# Antibody mutations against ribonuclease P protein component 1

The surface covered by this antibody Fv is a patchwork of strands, loops and a short helical turn, with small polar side chains and acids lying beside exposed hydrophobic ones. It belongs to ribonuclease P protein component 1 from a Euryarchaeota archaeon. All structures and binding outcomes here come from computation, not measurement.

Target sequence: MSDIINLPWLSHEISITDSSDPGLIGISGKVINETRRTIEVRTRSSEIIIPKDIVTFTINSEREIVGSSVTQRPEDRIGRRYH

Starting antibody: VH: EVQLQESGPGLVKPSQSLSLTCTVTGYSITERATWNWLRQLPGNKLEWMGYITYSGKTKYNPSLKRRISITRDTSKNQFFLQLNSVTTEDTATYYCARFNYNREDPDDYWGQGTSVTVSS VL: DIQMTQTTSSLSASLGDRVTISCRASQDIRDRLNWYQQKPDGTVKLLIYYTNNLQSGVPSRFSGSGSGTDYSLTISNLDQDDIATYFCQQFLTFPLTFGGGTKLEIK

Folding the sequences together gives this model.
Amino acid sequence: MSDIINLPWLSHEISITDSSDPGLIGISGKVINETRRTIEVRTRSSEIIIPKDIVTFTINSEREIVGSSVTQRPEDRIGRRYH
Amino acid sequence: EVQLQESGPGLVKPSQSLSLTCTVTGYSITERATWNWLRQLPGNKLEWMGYITYSGKTKYNPSLKRRISITRDTSKNQFFLQLNSVTTEDTATYYCARFNYNREDPDDYWGQGTSVTVSS
Amino acid sequence: DIQMTQTTSSLSASLGDRVTISCRASQDIRDRLNWYQQKPDGTVKLLIYYTNNLQSGVPSRFSGSGSGTDYSLTISNLDQDDIATYFCQQFLTFPLTFGGGTKLEIK
């Protein structure tokens, strides 16, 4: 079970592939923090806090993750069974 | 340099489907951006119709959602509009466009537009 | 849907003048506002993004301002090349929506 959804994301590359917020689509950078509801990303020019529930994203260009399905604390997400 | 070019028939009969192609050069449609269709109706009324993202996700204007389909062919670097069951109210100039609204790379590129008339 | 209103549909001004084009949103759009120029031949170009940021290659005589629901495009020292229709557009949420346009003519 090495699915990226169950692995730590800190320091890995994130890319926002879709969002209800037009300004978030195409954002990419390094994950610098994760909370239950947010991912903090260091982009080329800034650090931004992204709500999980309004984005679809990839980590390290792996499979797309629907952010609303992963609104758990990181420690809970890693052990959780997803479908 | 990024260039977008619309192509397709300029005249469509009512109740038929309108199909347009946007050919993109200078940038891959699989790189970060949204690939949009818009139209300008009589009276300068610009309407966003929908997009396909660089990852293949689509979003449509609710006003068109039962009639519109946007697809792509990444091997030809093209994306497509299909609008079903057209009426004379669909007479417009149609544009394809690349939008990027994030502050990192705020860019827009528009095609030149193609006129489409819906009439008997 | 967020409605964008440009109450002035056309303006006539002289070379060298300063004009202001207004745009109002039906709700707070938190500065998510672009301005576009459409030339008479139909070509469309982004002028201003995020309310007040000048796009690369756009002359500095263009500027944007506003907040909340009220936004403006100002064109100083009008030039013949400024004959166009100007549209505001919100990008706070989908569907993306445009104002009705303001046609600028130079007498």
């Amino acid at each position: 079970m090495s699915d990226i959804i169950n692995l730590p994301w800190l320091s890995h590359e994130i890319s926002i592939t879709d969002s209800s917020d037009p300004g978030l689509i195409g954002i990419s950078g390094k994950v610098i923090n994760e909370t239950r509801r947010t991912i903090e990303v260091r982009t080329r020019s800034s650090e931004i806090i992204i709500p999980k529930d309004i984005v679809t994203f990839t980590i390290n260009s792996e499979r797309e993750i629907v952010g609303s399905s992963v609104t758990q604390r990181p420690e809970d997400r890693i052990g959780r069974r997803y479908h | 340099e990024v260039q977008l070019q619309e192509s397709g028939p300029g005249l469509v009969k009512p109740s038929q489907s309108l199909s347009l192609t946007c050919t993109v050069t200078g940038y891959s449609i699989t790189e970060r951006a949204t690939w949009n269709w818009l139209r300008q109706l009589p009276g300068n009324k610009l309407e966003w119709m929908g997009y396909i993202t660089y990852s293949g996700k689509t979003k449509y204007n609710p006003s068109l959602k039962r009639r519109i389909s946007i697809t792509r062919d990444t091997s030809k670097n093209q994306f497509f509009l299909q609008l079903n069951s057209v009426t004379t109210e669909d007479t417009a100039t149609y544009y394809c466009a690349r939008f990027n609204y994030n502050r990192e790379d705020p860019d827009d590129y528009w095609g030149q537009g193609t006129s489409v008339t819906v009439s008997s | 849907d967020i409605q964008m209103t440009q109450t002035t549909s056309s303006l006539s001004a002289s070379l060298g003048d300063r004009v202001t084009i207004s745009c109002r949103a039906s709700q707070d759009i938190r500065d998510r506002l672009n301005w576009y120029q459409q030339k008479p031949d139909g070509t469309v170009k982004l002028l201003i993004y995020y309310t007040n940021n000048l796009q690369s290659g756009v002359p500095s005589r263009f500027s944007g301002s506003g907040s909340g629901t009220d936004y403006s495009l100002t064109i100083s020292n009008l030039d013949q090349d400024d004959i166009a229709t100007y549209f505001c557009q919100q990008f706070l949420t989908f569907p993306l929506t445009f104002g009705g346009g303001t046609k600028l003519e130079i007498k």

Numbering runs sequentially along each chain. Antibody residues are marked heavy or light, and all others belong to the target. Each trial mutates the current lead, initially the starting antibody, and is compared with it.

## Trial 1: light phenylalanine 94 to glycine

This variant is predicted to associate less readily than the current lead, and is dropped. In CDR-L3, light Phe94 rests against target Ser20, Pro22 and Ile25, while glycine makes no lasting contact. Heavy Ser55 gains a hydrogen bond to the Thr17 backbone, but that apparently cannot make up for uncovering a hydrophobic patch.

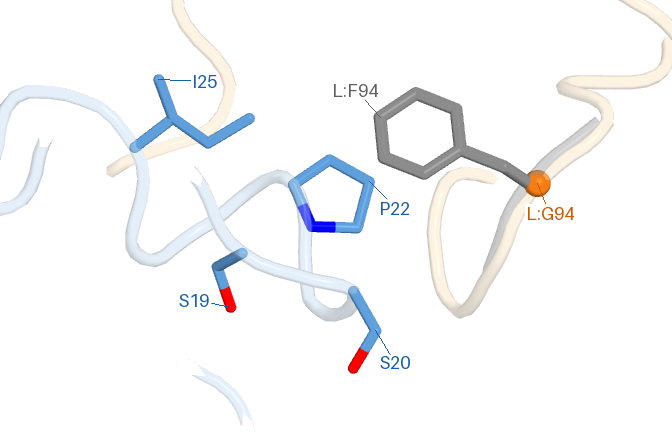
Light phenylalanine 94 (old side chain, gray) to glycine (new residue, orange), with target Ser19, Ser20, Pro22 and Ile25 in blue. Dashes in these pictures mark polar contacts in a single prediction; only those that persist from model to model count as bonds in the text.

## Trial 2: heavy asparagine 102 to glutamate

The modelled effect on binding is unfavorable, so the lead stands. Heavy Asn102, in CDR-H3, hydrogen-bonds to the target's Ile25 backbone and touches Ile27. Glutamate keeps neither contact, and heavy Glu104 loses a hydrogen bond to Ser45. A longer, charged side chain probably fits poorly beside these isoleucines.

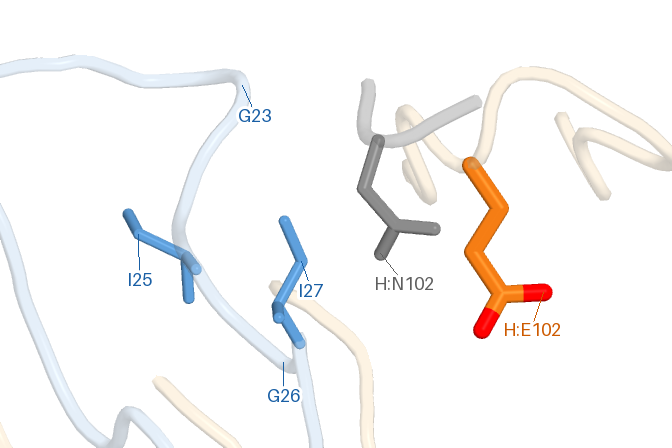
Heavy asparagine 102 to glutamate, near target Ile25, Gly26 and Ile27.

## Trial 3: light leucine 92 to asparagine

The computed verdict is neutral, and the mutation is not kept. Both side chains only graze the target around Asp21 and Pro22. Elsewhere, light Arg30 gains a salt bridge to Asp21 and heavy Glu104 a hydrogen bond to the Arg44 backbone, while heavy Arg32 loses its bond to Ser28. These shifts may cancel.

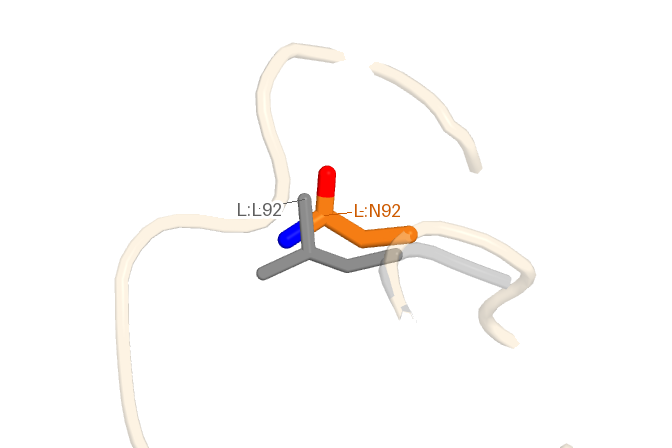
Light leucine 92 to asparagine, with no target residue near enough to draw.

## Trial 4: light leucine 96 to isoleucine

Predicted binding moves neither up nor down, so leucine stays. Isoleucine turns a glancing contact with target Pro22 into a firmer one, but this exchange of similar hydrophobic residues in CDR-L3 seems too modest to matter.

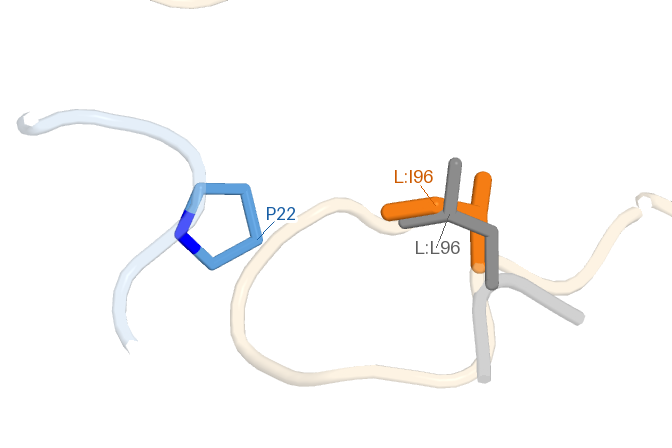
Light leucine 96 to isoleucine, beside target Pro22.

## Trial 5: heavy tyrosine 101 to phenylalanine

The variant is expected to associate more readily and becomes the current lead. Either ring, in CDR-H3, lies against target Pro22. The tyrosine hydroxyl has no hydrogen-bond partner on the target, so removing it may spare the cost of taking a polar group out of water. Heavy Glu104 also gains a bond to the Arg44 backbone, although that appears in trial 3 without net benefit.

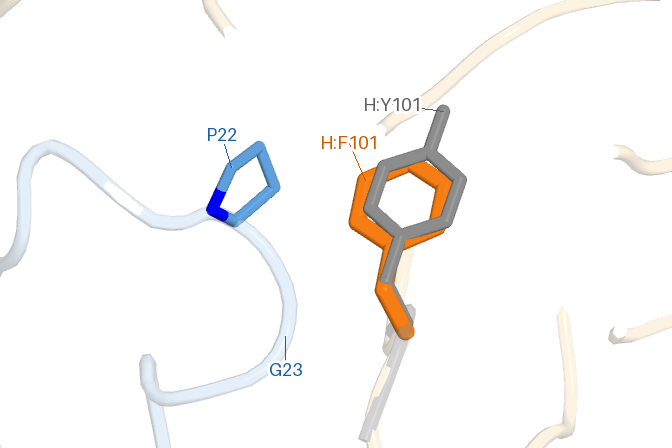
Heavy tyrosine 101 to phenylalanine, beside target Pro22 and Gly23.

## Trial 6: heavy glutamate 104 to aspartate

The predicted effect on binding is negligible, and glutamate remains. The shorter CDR-H3 acid preserves the hydrogen bonds to target Thr43, Arg44 and Ser45, giving up only some packing against Thr43 and Ser45. The polar network seems to matter more than side-chain length.

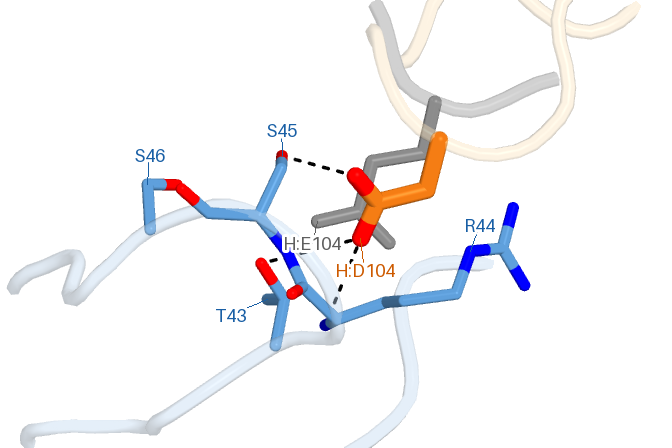
Heavy glutamate 104 to aspartate, beside target Thr43, Arg44 and Ser45.

## Trial 7: heavy arginine 32 to histidine, threonine 53 to arginine and asparagine 100 to phenylalanine

The modelled verdict is a large loss, and none is kept. In CDR-H1, heavy His32 trades arginine's contacts with target Gly26 and Ser28 for a hydrogen bond to Ser15. Heavy Arg53 forms salt bridges with Asp18 and Glu64, heavy Phe100 meets Gly26, and light Phe91 reaches Gly23.

However, heavy Thr34 leaves Ile25, heavy Tyr54 loses its bond to the Ile16 backbone, and heavy Ser55 no longer rests against Thr17. Added bulk may displace these neighbors, though no single mutation can be blamed.

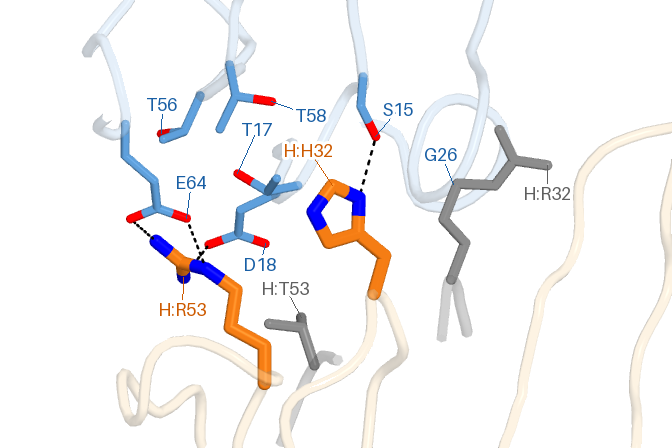
Heavy threonine 53 to arginine and arginine 32 to histidine, with target Ser15, Thr17, Asp18, Gly26 and Glu64.

## Trial 8: heavy arginine 32 to proline

In the model, binding holds level, and the lead is unchanged. Proline still touches target Gly26 but gives up arginine's contact with Ser28 and its hydrogen bonds. Those bonds appear dispensable, or perhaps proline compensates by stiffening the loop.

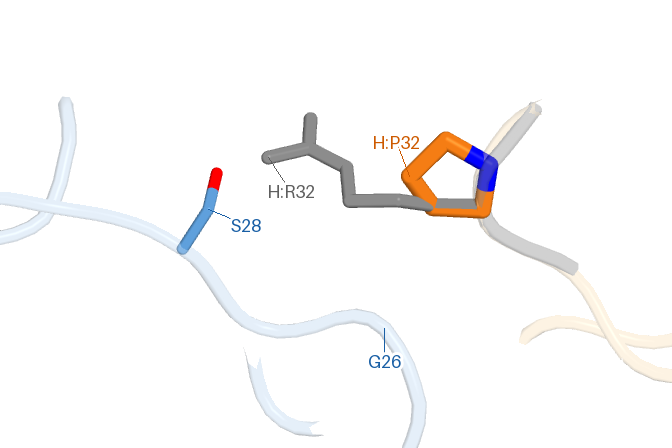
Heavy arginine 32 to proline, near target Gly26 and Ser28.

## Trial 9: heavy arginine 32 to histidine

This variant is predicted to associate less readily and is set aside. Histidine touches target Gly26 and hydrogen-bonds to Ser15, losing the bonds to Gly26 and Ser28. Proline loses those too without penalty, so the contacts do not explain the decline. This mutation may account for part of the larger drop in trial 7.

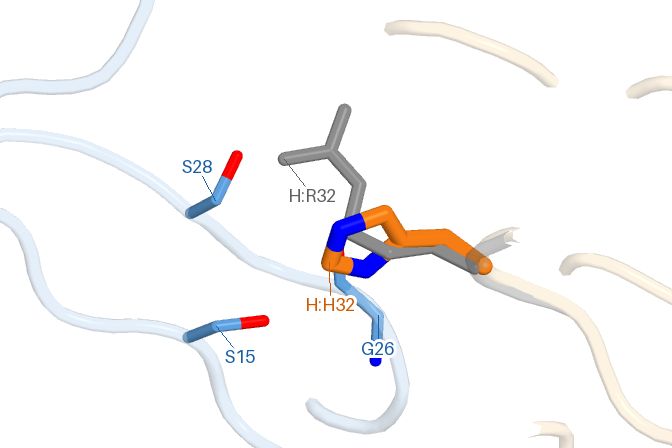
Heavy arginine 32 to histidine, near target Ser15, Gly26 and Ser28.

## Trial 10: heavy tyrosine 54 to histidine, light leucine 92 to valine and light phenylalanine 94 to tyrosine

Together these have no clear effect on computed binding and are not adopted. Heavy His54 stays against target Thr17 but lacks the hydrogen bond to the Ile16 backbone, and heavy Arg32 slips off Ser28. Light Val92 remains peripheral, while light Tyr94 still covers Ser20, Pro22 and Ile25. Keeping both aromatic contacts may explain the tolerance, although opposing effects could be hidden.

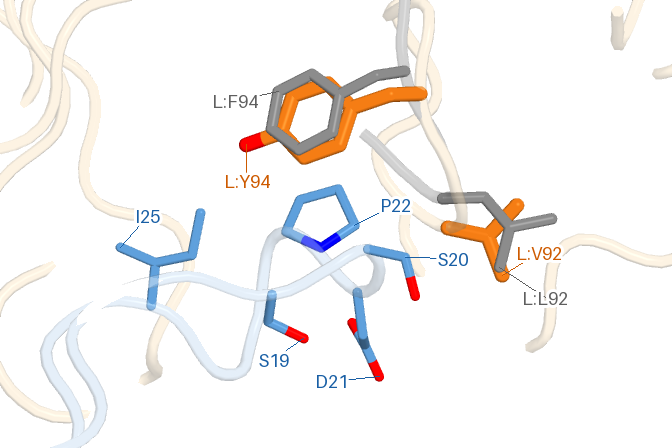
Light phenylalanine 94 to tyrosine and leucine 92 to valine, near target Ser20, Asp21, Pro22 and Ile25.

## Trial 11: heavy threonine 34 to tryptophan, light threonine 93 to leucine and light phenylalanine 94 to leucine

The predicted verdict is a large loss, and the lead stands. The variant cannot be placed reliably on the target, so its contacts are unknown. In the lead, heavy Thr34 and light Phe94 both meet Ile25, while light Thr93 skims Ser20 and Pro22. Tryptophan might crowd this patch, or removing the light-chain ring might weaken it.

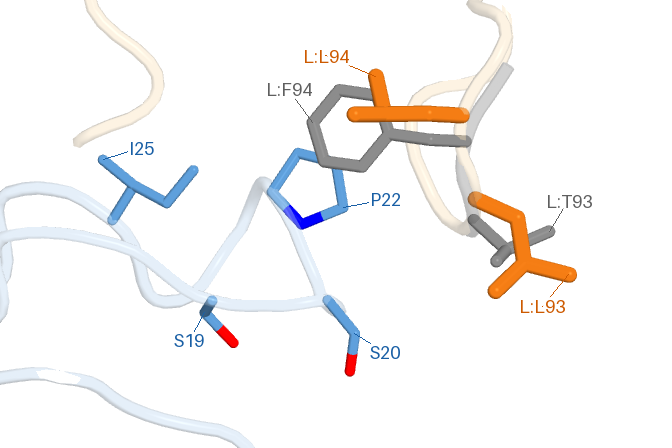
Light phenylalanine 94 to leucine and threonine 93 to leucine, with target Ser20, Pro22 and Ile25.

## Trial 12: heavy serine 55 to valine

Modelled binding stays about where it is, so serine is retained. Valine, in CDR-H2, keeps the contact with target Thr17 but cannot hydrogen-bond to Glu64. That bond may be worth little, since water can also satisfy an exposed acid.

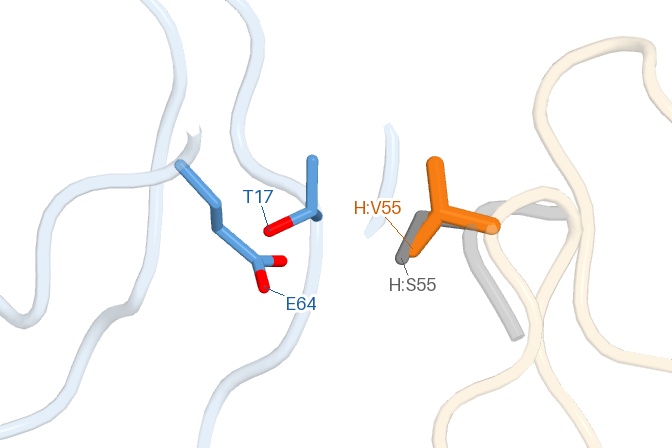
Heavy serine 55 to valine, beside target Thr17 and Glu64.

## Trial 13: heavy lysine 57 to histidine

The variant is expected to associate more readily and takes over as the current lead. In CDR-H2, heavy Lys57 touches target Asp18 and forms a salt bridge with Glu64. Histidine keeps both neighbors, hydrogen-bonds to Glu64 and adds contact with Thr17. A compact polar ring plausibly fits here better than a flexible charged chain.

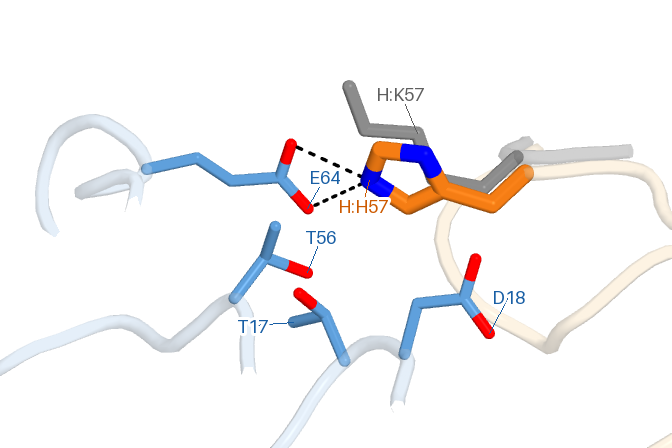
Heavy lysine 57 to histidine, among target Thr17, Asp18, Thr56 and Glu64.

## Trial 14: heavy arginine 32 to tyrosine, heavy threonine 34 to arginine and light tyrosine 50 to threonine

The computed effect on binding is strongly unfavorable, and all are discarded. No trustworthy bound arrangement emerges. In the lead, heavy Arg32 meets target Gly26 and Ser28, heavy Thr34 meets Ile25, and light Tyr50 has no lasting contact. As in trial 11, heavy position 34 grows much larger, which suggests crowding without isolating it as the cause.

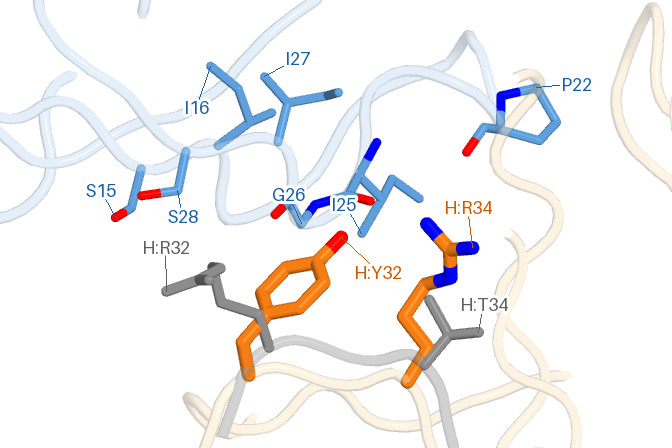
Heavy arginine 32 to tyrosine and threonine 34 to arginine, overlaid on the earlier design's pose near target Ser15, Ile25, Gly26 and Ser28.

## Trial 15: heavy tryptophan 35 to tyrosine, heavy lysine 59 to arginine and light phenylalanine 94 to tryptophan

The modelled verdict is a gain, and all three enter the current lead. Where heavy Lys59 only brushes the target, arginine forms a salt bridge with Asp18 and a hydrogen bond to the Ser19 backbone. Light Trp94 still covers Ser20, Pro22 and Ile25 and also bonds to that backbone, presumably through its ring NH. Heavy Thr53 now reaches Ile25, while heavy position 35 makes no lasting target contact either way. The new polar contacts are a plausible cause, but the credit cannot be divided.

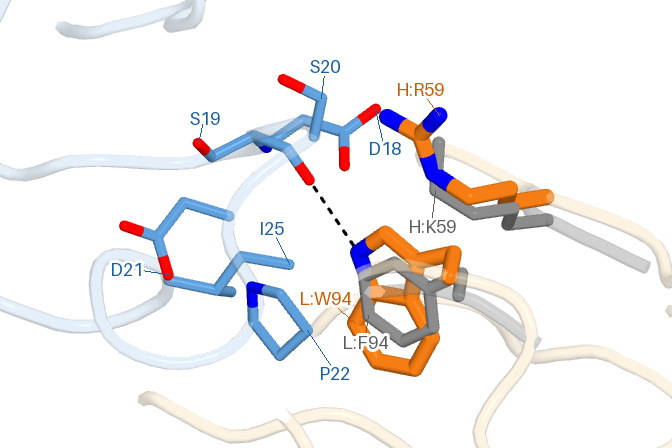
Light phenylalanine 94 to tryptophan and heavy lysine 59 to arginine, with target Asp18, Ser19, Ser20, Pro22 and Ile25.

## Trial 16: heavy histidine 57 to lysine, asparagine 100 to phenylalanine and phenylalanine 101 to tyrosine

Predicted binding moves sharply downward, so the lead stands. Heavy Lys57 only grazes target Asp18, Thr56 and Glu64, heavy Phe100 meets Gly26, and heavy Tyr101 stays against Pro22. Heavy Thr53 loses its hold on Thr17 and Ile25, and heavy Tyr54 its packing against Ile16. Undoing two earlier gains probably contributes. Heavy Phe100 also accompanies lost CDR-H2 contacts in trial 7, but is never tested alone.

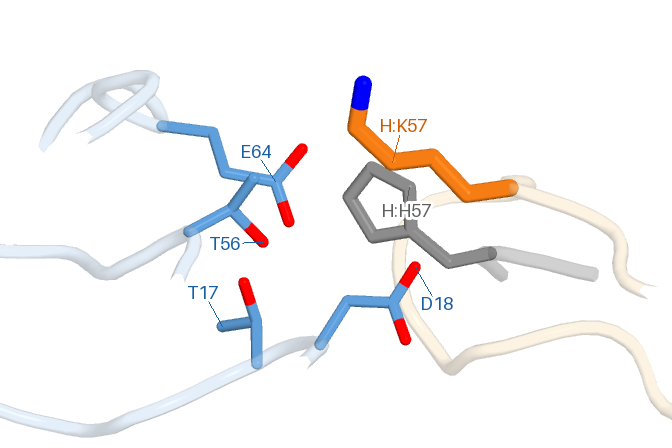
Heavy histidine 57 to lysine, near target Thr17, Asp18, Thr56 and Glu64.

## The final design

The overall best is the lead from trial 15, carrying heavy Tyr35, His57, Arg59 and Phe101 and light Trp94. It is predicted to bind far better than the starting antibody, with a confidently modelled interface.

Final sequence: VH: EVQLQESGPGLVKPSQSLSLTCTVTGYSITERATYNWLRQLPGNKLEWMGYITYSGHTRYNPSLKRRISITRDTSKNQFFLQLNSVTTEDTATYYCARFNFNREDPDDYWGQGTSVTVSS VL: DIQMTQTTSSLSASLGDRVTISCRASQDIRDRLNWYQQKPDGTVKLLIYYTNNLQSGVPSRFSGSGSGTDYSLTISNLDQDDIATYFCQQFLTWPLTFGGGTKLEIK

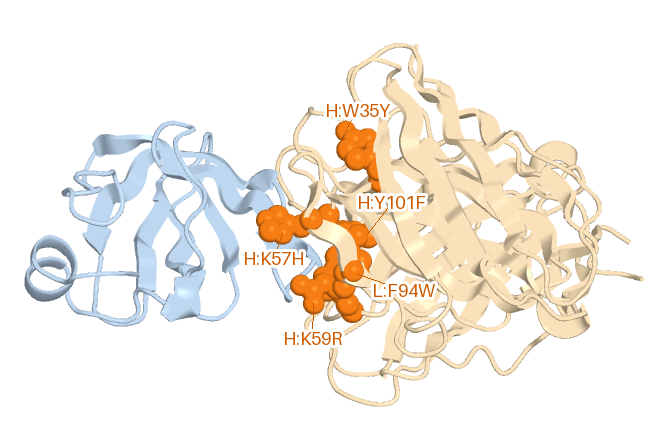
The final complex, with the target pale blue, the antibody pale orange and side chains that differ from the start as orange spheres.

## What this target wants

The predictions favor aromatic cover over target Pro22 and Ile25: phenylalanine at heavy 101 and a ring at light 94, where the best design has tryptophan. Heavy Thr34, Tyr51 and Thr53 complete the packing around Ile25.

Along target Thr17 to Ser19 and at Glu64, they favor hydrogen-bond donors that fit closely, namely heavy His57 and, with less certain individual credit, heavy Arg59. At the Thr43 to Ser45 loop, either acid serves at heavy 104, while heavy Asp105 pairs with Arg44. Light 92 and 96 and heavy 55 tolerate the modest changes tried.

The predictions argue against glycine at light 94, glutamate in place of heavy Asn102 and histidine at heavy 32. Bulky residues at heavy 34, 53 and 100 also deserve caution, although that evidence comes only from combined mutations.